# Mutating a minibinder against a deazaflavin-dependent oxidoreductase

The target is a nitroreductase family deazaflavin-dependent oxidoreductase from Actinomycetes.

Target sequence: MQVARAIATVNKYVTNRVQGLWAWLIPPWAVVHHTGRTSGRAFRTPIVGFRTPQGFAIPMLYGPESQWVKNLVAAGGGEIQRGGKRYEFTGPRVISSSDITAKGIAGVYTRSAATALVGTIGRAV

Starting binder: QAGGMSVVVRDGLLILSLAGREPEVLPSAEALRERLRREAREAGLPPSNPPPQVAYESLVRQAREAARTGNRAAFEQIREDLAMLARAV

Predicted complex (target, then binder):
Amino acid sequence: MQVARAIATVNKYVTNRVQGLWAWLIPPWAVVHHTGRTSGRAFRTPIVGFRTPQGFAIPMLYGPESQWVKNLVAAGGGEIQRGGKRYEFTGPRVISSSDITAKGIAGVYTRSAATALVGTIGRAV
Amino acid sequence: QAGGMSVVVRDGLLILSLAGREPEVLPSAEALRERLRREAREAGLPPSNPPPQVAYESLVRQAREAARTGNRAAFEQIREDLAMLARAV
Repeated sequence: MQVARAIATVNKYVTNRVQGLWAWLIPPWAVVHHTGRTSGRAFRTPIVGFRTPQGFAIPMLYGPESQWVKNLVAAGGGEIQRGGKRYEFTGPRVISSSDITAKGIAGVYTRSAATALVGTIGRAV
Repeated sequence: QAGGMSVVVRDGLLILSLAGREPEVLPSAEALRERLRREAREAGLPPSNPPPQVAYESLVRQAREAARTGNRAAFEQIREDLAMLARAV
């Protein structure tokens, strides 16, 4: 009993301290694959993304001048890796977060950024 | 203890168990923190502030601006957003 109680106490303490790191490994986490518009190199950028009535929305948490946004727009798309699958991502456009319909945690992330990149998520590849 | 992670303290050491991996013996909470940071990097998470922290900081800035300009409706929405974000992480 005392050993089990001690383990539960340490697990609670450690979990509370590191749970923020683990939350990143679970949805809405995704990775965009994009091509450098000058270099032609392949890049991977972690993002959060949500299905919305306006399309698959990626809040621009790190600002509108991010290279991955410019690369996707210039190429007319890329790929989204999500939930262990890869999807074609097409027609990317930057829109104001105020034009996105999102509720719950998706709404929170969307409202935390001024803009989002929105596009069509296609068939799994 | 969510999602197949557990930590057991034994003889002053931390035993980290991740689903599908061998148990790892770690000498301290600091070592555990660094090990989990490495796991996050291998999963493709950014090396900078994680998305929940970036969102939190942005919402706090927006709340301060709403208070400064007297935008009560925006301030109340941001308060609810901060509360929801805190519960989610």

All structures and binding effects here are predicted from modelled interfaces, not measured.

Round 1. Is phenylalanine in place of the binder's Pro51 predicted to harm or help the complex? Result: It helps greatly, and this becomes the working design. Proline touches target Trp24, Trp29, Val48 and Leu61. In a shifted pose, phenylalanine keeps Trp29 and Leu61 and reaches Pro46, Ile47 and Tyr62, probably covering this hydrophobic patch more fully.

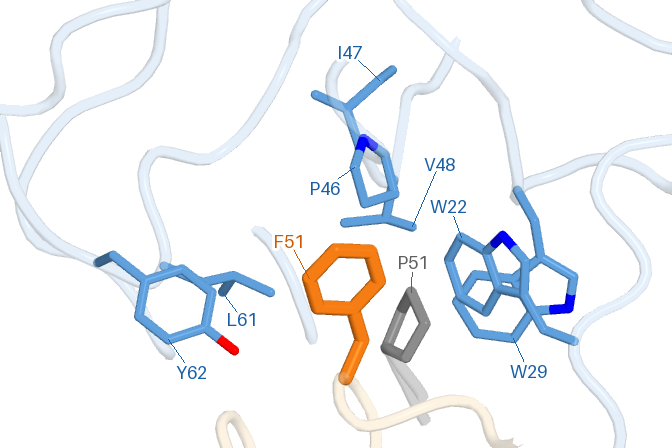
Phenylalanine (orange) in place of Pro51 (gray), with target residues including Trp29, Ile47 and Leu61 in blue. Throughout, dashed lines are the polar contacts of just the one model drawn; the discussion ignores those that don't recur across predictions.

Round 2. How does predicted affinity change with alanine in place of binder Leu45? Result: It falls. Leucine rests against target Trp24, Val31 and Pro46, while alanine reaches only Trp24 and the pose moves. The loop seems to lose useful nonpolar packing, so leucine stays.

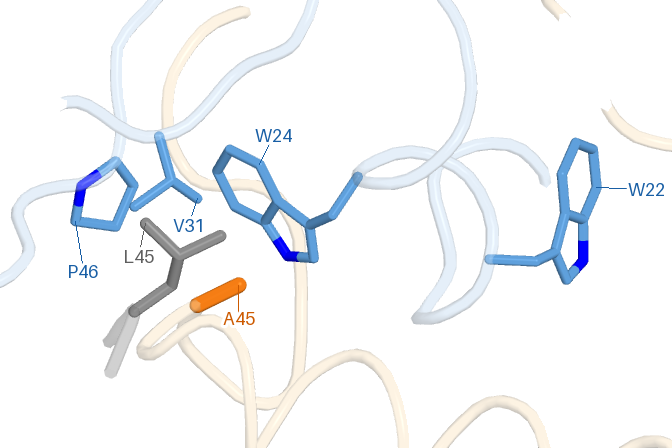
Alanine in place of Leu45, near target Trp24, Val31 and Pro46.

Round 3. Which way does predicted binding move with arginine in place of binder Ala43, lysine in place of Val54 and arginine in place of Gln77? Result: Downward. Valine packs against target Leu61 and Tyr62, but lysine keeps only Tyr62. Position 77 loosens its contact with target Arg111, and position 43 stays peripheral. Charge beside a greasy patch, or repulsion between arginines, could be responsible.

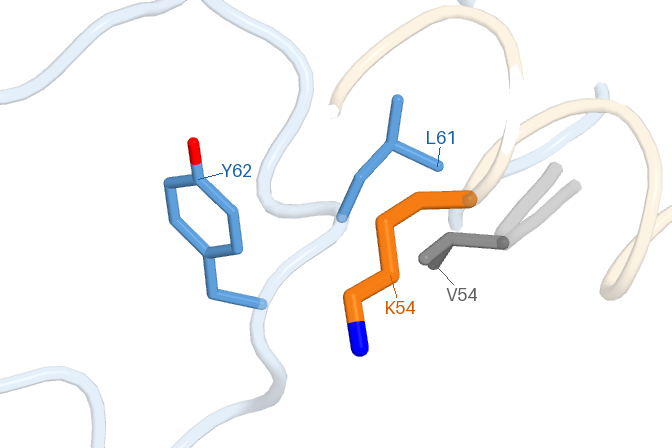
Lysine in place of Val54, beside target Leu61 and Tyr62.

Round 4. Does tryptophan in place of binder Val7 hurt or help the modelled complex? Result: Neither, and valine stays. Valine only grazes the target, whereas tryptophan lies against its Val14, Thr15, Val18 and Trp22. The contacts do not explain why this extra packing brings no gain.

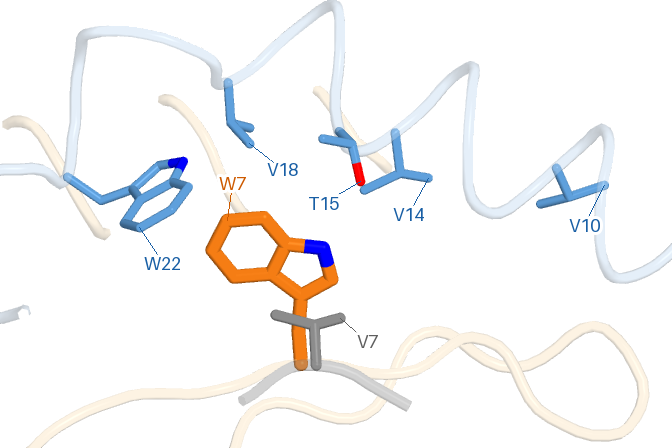
Tryptophan in place of Val7, with target Val14, Thr15, Val18 and Trp22.

Round 5. What happens to predicted affinity with valine in place of binder Arg33 and phenylalanine in place of Asn49? Result: It falls steeply. Both original residues only brush the target. The variant cannot be placed reliably, so there are no new contacts to interpret.

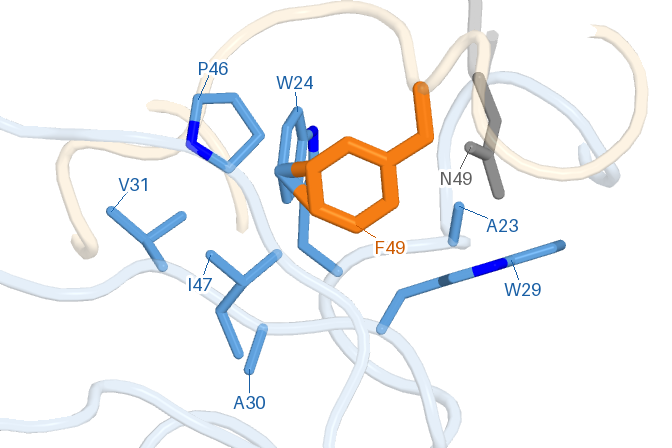
Phenylalanine in place of Asn49, with target Trp24, Trp29 and Pro46.

Round 6. Where does predicted binding go with methionine in place of binder Asn49? Result: Sharply downward. Asparagine lightly touches target Gly20 and Trp29, and the variant has no dependable pose. Since this mutation alone does the damage, the loop may need a short polar residue here.

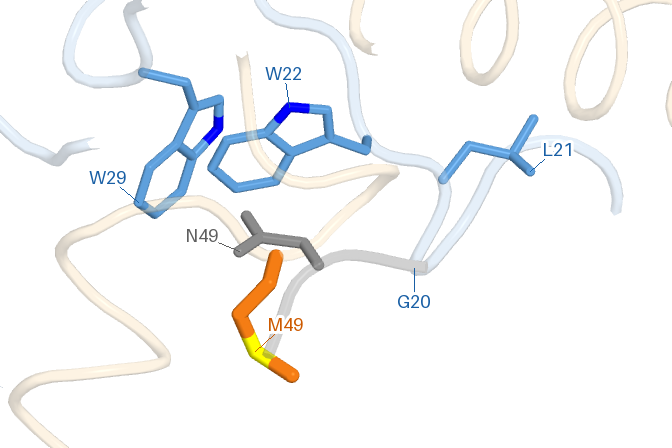
Methionine in place of Asn49, laid onto the earlier pose near target Gly20 and Trp29.

Round 7. Are lysine in place of binder Glu39 and aspartate in place of Asn49 predicted to be harmful or helpful? Result: Helpful, and both enter the working design. Position 39 gives up its contact with target Leu25, and aspartate just grazes target Tyr62. The pose shifts, bringing binder Pro46 onto target Val18 and binder Phe51 onto target Val48. The gain may come from this repositioning, though neither mutation can be credited alone.

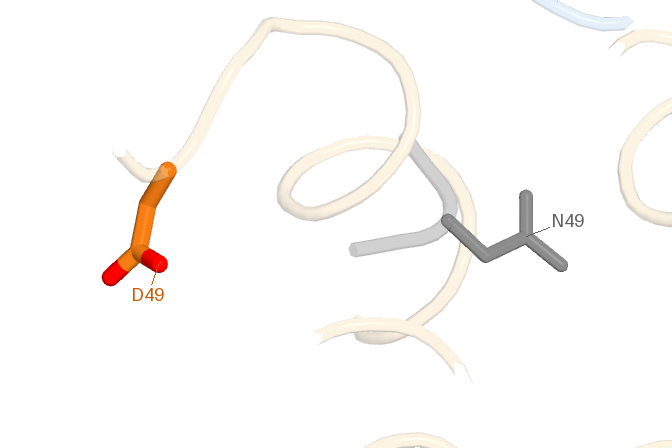
Aspartate in place of Asn49, with the old binder laid onto the new pose.

Round 8. How does predicted affinity respond to arginine in place of binder Ala43 and alanine in place of Phe51? Result: It holds steady, and neither is kept. Of phenylalanine's broad patch, alanine retains only target Trp29, while arginine newly skims target Asn16 and Gln19. The contacts leave unclear why losing so much packing is tolerated.

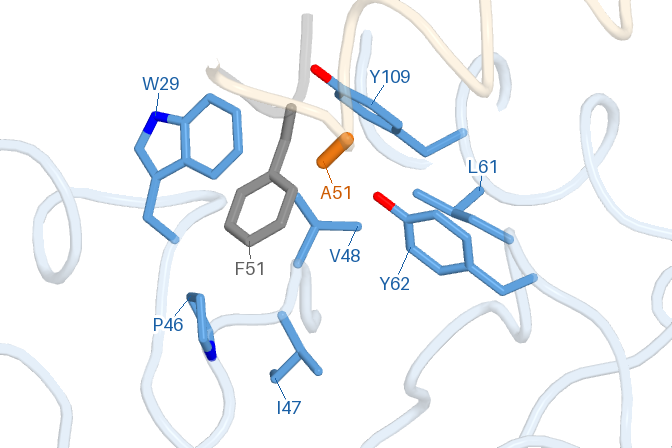
Alanine in place of Phe51, with target Trp29, Ile47, Leu61 and Tyr62.

Round 9. In which direction does predicted binding move with arginine in place of binder Ala43, asparagine in place of Asp49 and alanine in place of Phe51? Result: Neither way, so the working design stands. Alanine keeps only target Val48, and arginine makes no lasting contact. Unlike aspartate, asparagine packs against target Trp29 and Pro46 and hydrogen-bonds to the Ile47 backbone, perhaps offsetting the missing ring.

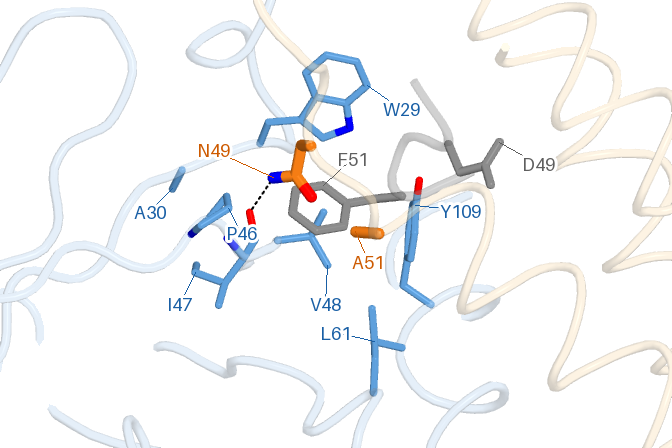
Alanine in place of Phe51 and asparagine in place of Asp49, with target Trp29, Pro46, Ile47 and Val48.

Round 10. Is valine in place of binder Gln62 expected to harm or help the complex? Result: It harms it badly. Glutamine hydrogen-bonds to the backbone of target Arg111, which valine's side chain cannot do. Valine instead meets target Tyr109 as the pose shifts and packing is lost elsewhere, suggesting that the bond helps position the binder's second helix.

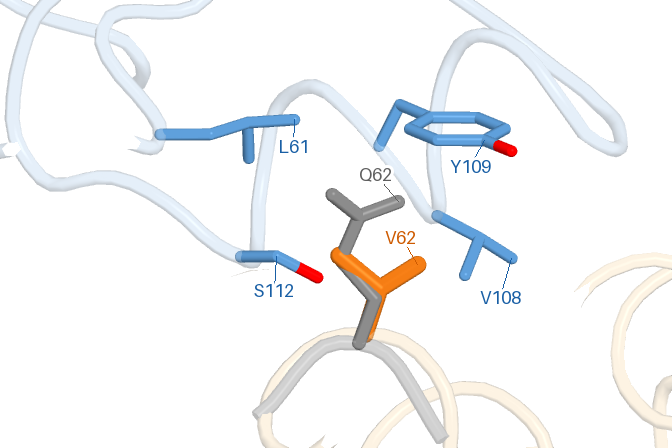
Valine in place of Gln62, near target Tyr109 and Ser112, with the old binder laid onto the new pose.

Round 11. How does predicted affinity change with glutamine in place of binder Phe51, valine in place of Ala55 and arginine in place of Gly70? Result: It drops sharply. No trustworthy pose emerges. Glutamine may be too polar for phenylalanine's patch, and valine may crowd target Tyr109, where Ala55 rests. Gly70 has no stable contact to lose.

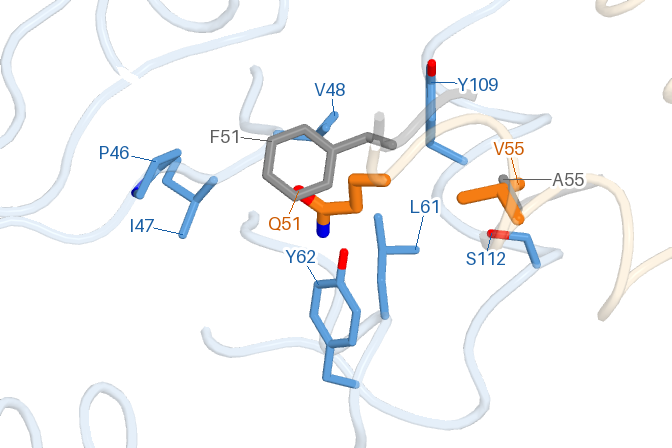
Glutamine in place of Phe51 and valine in place of Ala55, laid onto the earlier pose near target Leu61 and Tyr109.

Round 12. Which way does predicted binding go with arginine in place of binder Ala43, asparagine in place of Asp49 and leucine in place of Phe51? Result: Upward, and all three join the working design. Leucine retains target Trp29, Ile47 and Leu61, position 49 moves from grazing Tyr62 to resting on Trp29, and position 43 still has no lasting contact. Round 9 differs only in having alanine at 51, so leucine is the better of those two here, probably because it fills more of the patch.

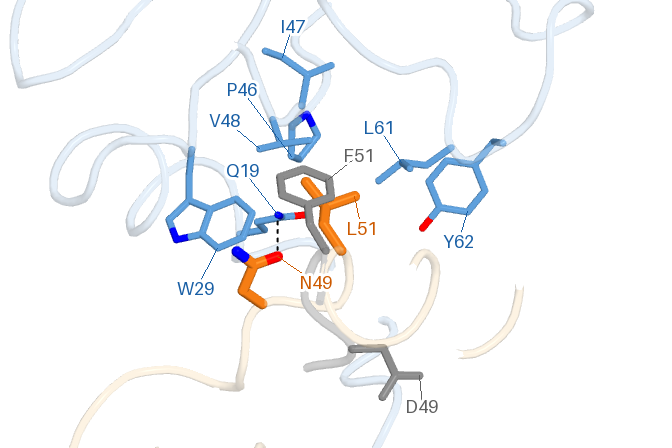
Leucine in place of Phe51 and asparagine in place of Asp49, near target Trp29, Ile47 and Leu61, with the old binder laid onto the new pose.

Round 13. Do alanine in place of binder Arg43 and proline in place of Leu51 hurt or help the modelled complex? Result: They hurt it severely. Proline touches target Val48 and Leu61 but loses Trp29 and Ile47, and the shifted pose costs binder Gln62 its bond to target Ser112. Neither residue at 43 engages the target steadily, making proline the likelier cause.

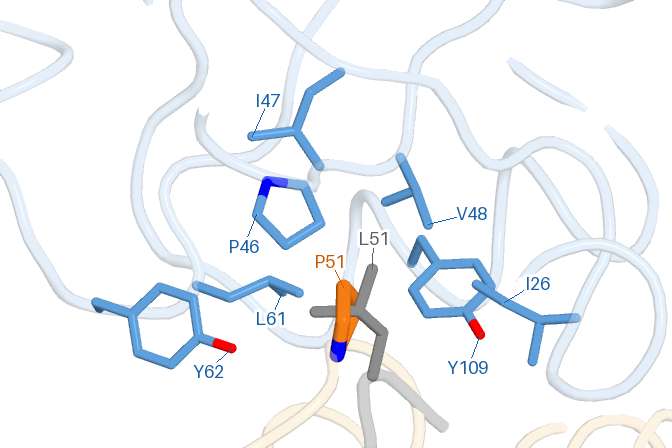
Proline in place of Leu51, with target Ile47, Val48 and Leu61.

Round 14. What becomes of predicted affinity with glycine in place of binder Ala55, phenylalanine in place of Gln62 and isoleucine in place of Gln77? Result: It plunges. The original residues respectively touch target Tyr109, hydrogen-bond to the Arg111 and Ser112 backbone, and lean on Arg111. The variant has no reliable pose. Phenylalanine cannot replace those bonds and glycine may loosen the helix, but the effects cannot be separated.

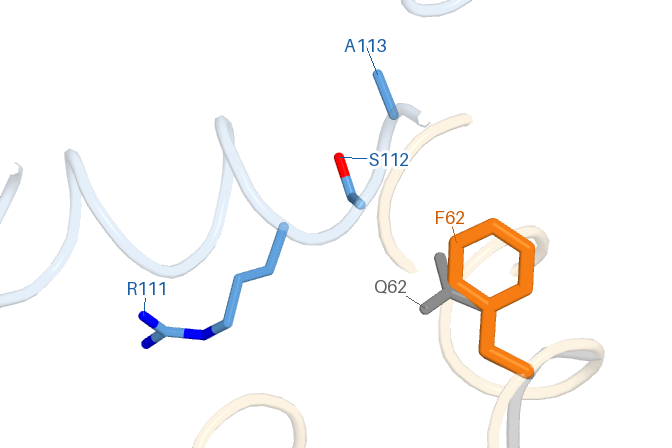
Phenylalanine in place of Gln62, laid onto the earlier pose beside target Arg111, Ser112 and Ala113.

Round 15. Where does predicted binding move with lysine in place of binder Arg33 and threonine in place of Asn49? Result: Far downward. Position 49 loses target Trp29, position 33 remains unengaged, and the binder adopts a different pose. Threonine is small and polar, but its branching may not suit the loop's shape.

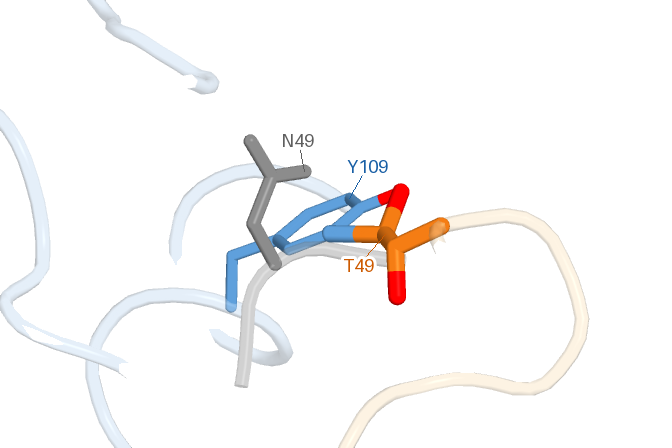
Threonine in place of Asn49, with target Tyr109 and the old binder laid onto the new pose.

Round 16. Is aspartate in place of binder Arg33 predicted to be harmful or helpful? Result: Harmful. Neither residue holds a target contact, and binder Leu51 even gains one with target Tyr62. The contacts do not explain the loss, although reversing a charge could act at longer range.

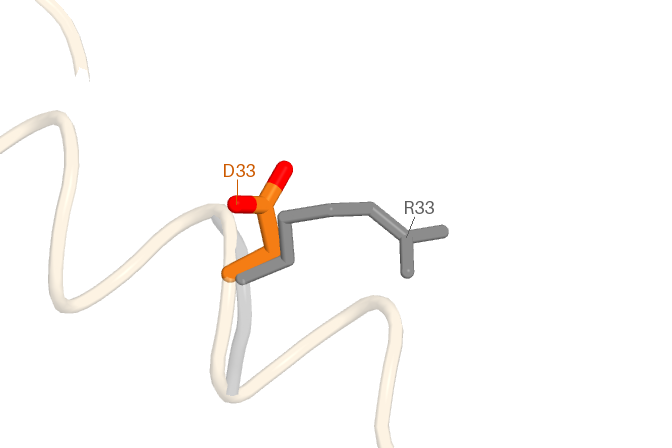
Aspartate in place of Arg33, with the old binder laid onto the new pose.

Round 17. How does predicted affinity respond to valine in place of binder Leu45, aspartate in place of Asn49 and methionine in place of Gln62? Result: It falls heavily. Methionine merely brushes target Arg111 and Ser112, where glutamine forms hydrogen bonds. Position 49 trades target Trp29 for a faint touch on Tyr62, and position 45 stays unengaged. Aspartate is tolerated in round 7, so the lost bonds are the leading suspect.

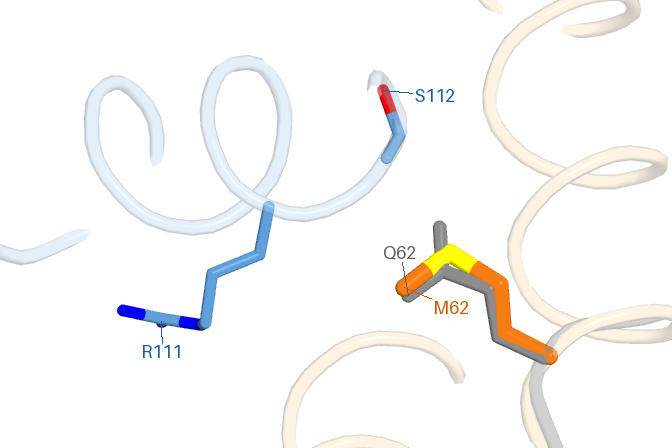
Methionine in place of Gln62, near target Arg111 and Ser112, with the old binder laid onto the new pose.

The best design overall comes from round 12. It carries lysine in place of Glu39, arginine in place of Ala43 and leucine in place of Pro51. Its interface is modelled with confidence, and it is predicted to bind far better than the start.

Final binder: QAGGMSVVVRDGLLILSLAGREPEVLPSAEALRERLRRKARERGLPPSNPLPQVAYESLVRQAREAARTGNRAAFEQIREDLAMLARAV

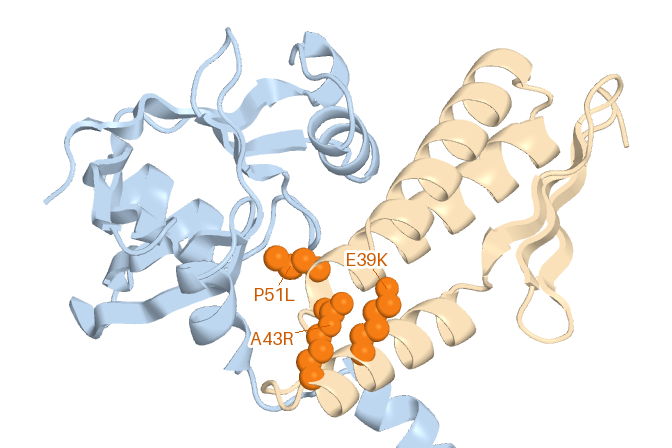
The final complex, with the target pale blue, the binder pale orange and side chains that differ from the start as orange spheres.

The predictions favor a sizeable hydrophobic residue, leucine or phenylalanine, at binder position 51, facing target Trp29, Ile47 and Leu61. Alanine is tolerated there alongside other mutations, but proline fares poorly. They also favor glutamine at binder position 62, bonding to the target backbone at Arg111 and Ser112, and asparagine or aspartate in the binder's loop at 49.

Around these, the favored design keeps small nonpolar Val54 and Ala55 against target Leu61, Tyr62 and Tyr109, and Gln77 against target Arg111. Binder Ser58 and Leu59 meet target Ser112, binder Met84 and Leu85 cover the target helix around Val108, and binder Asp81 forms a salt bridge with target Arg111, though no round tests these five.

The predictions argue against nonpolar replacements for binder Gln62, bulky or branched residues at 49 and aspartate at 33. They also caution against choosing a side chain merely because it touches more of the target.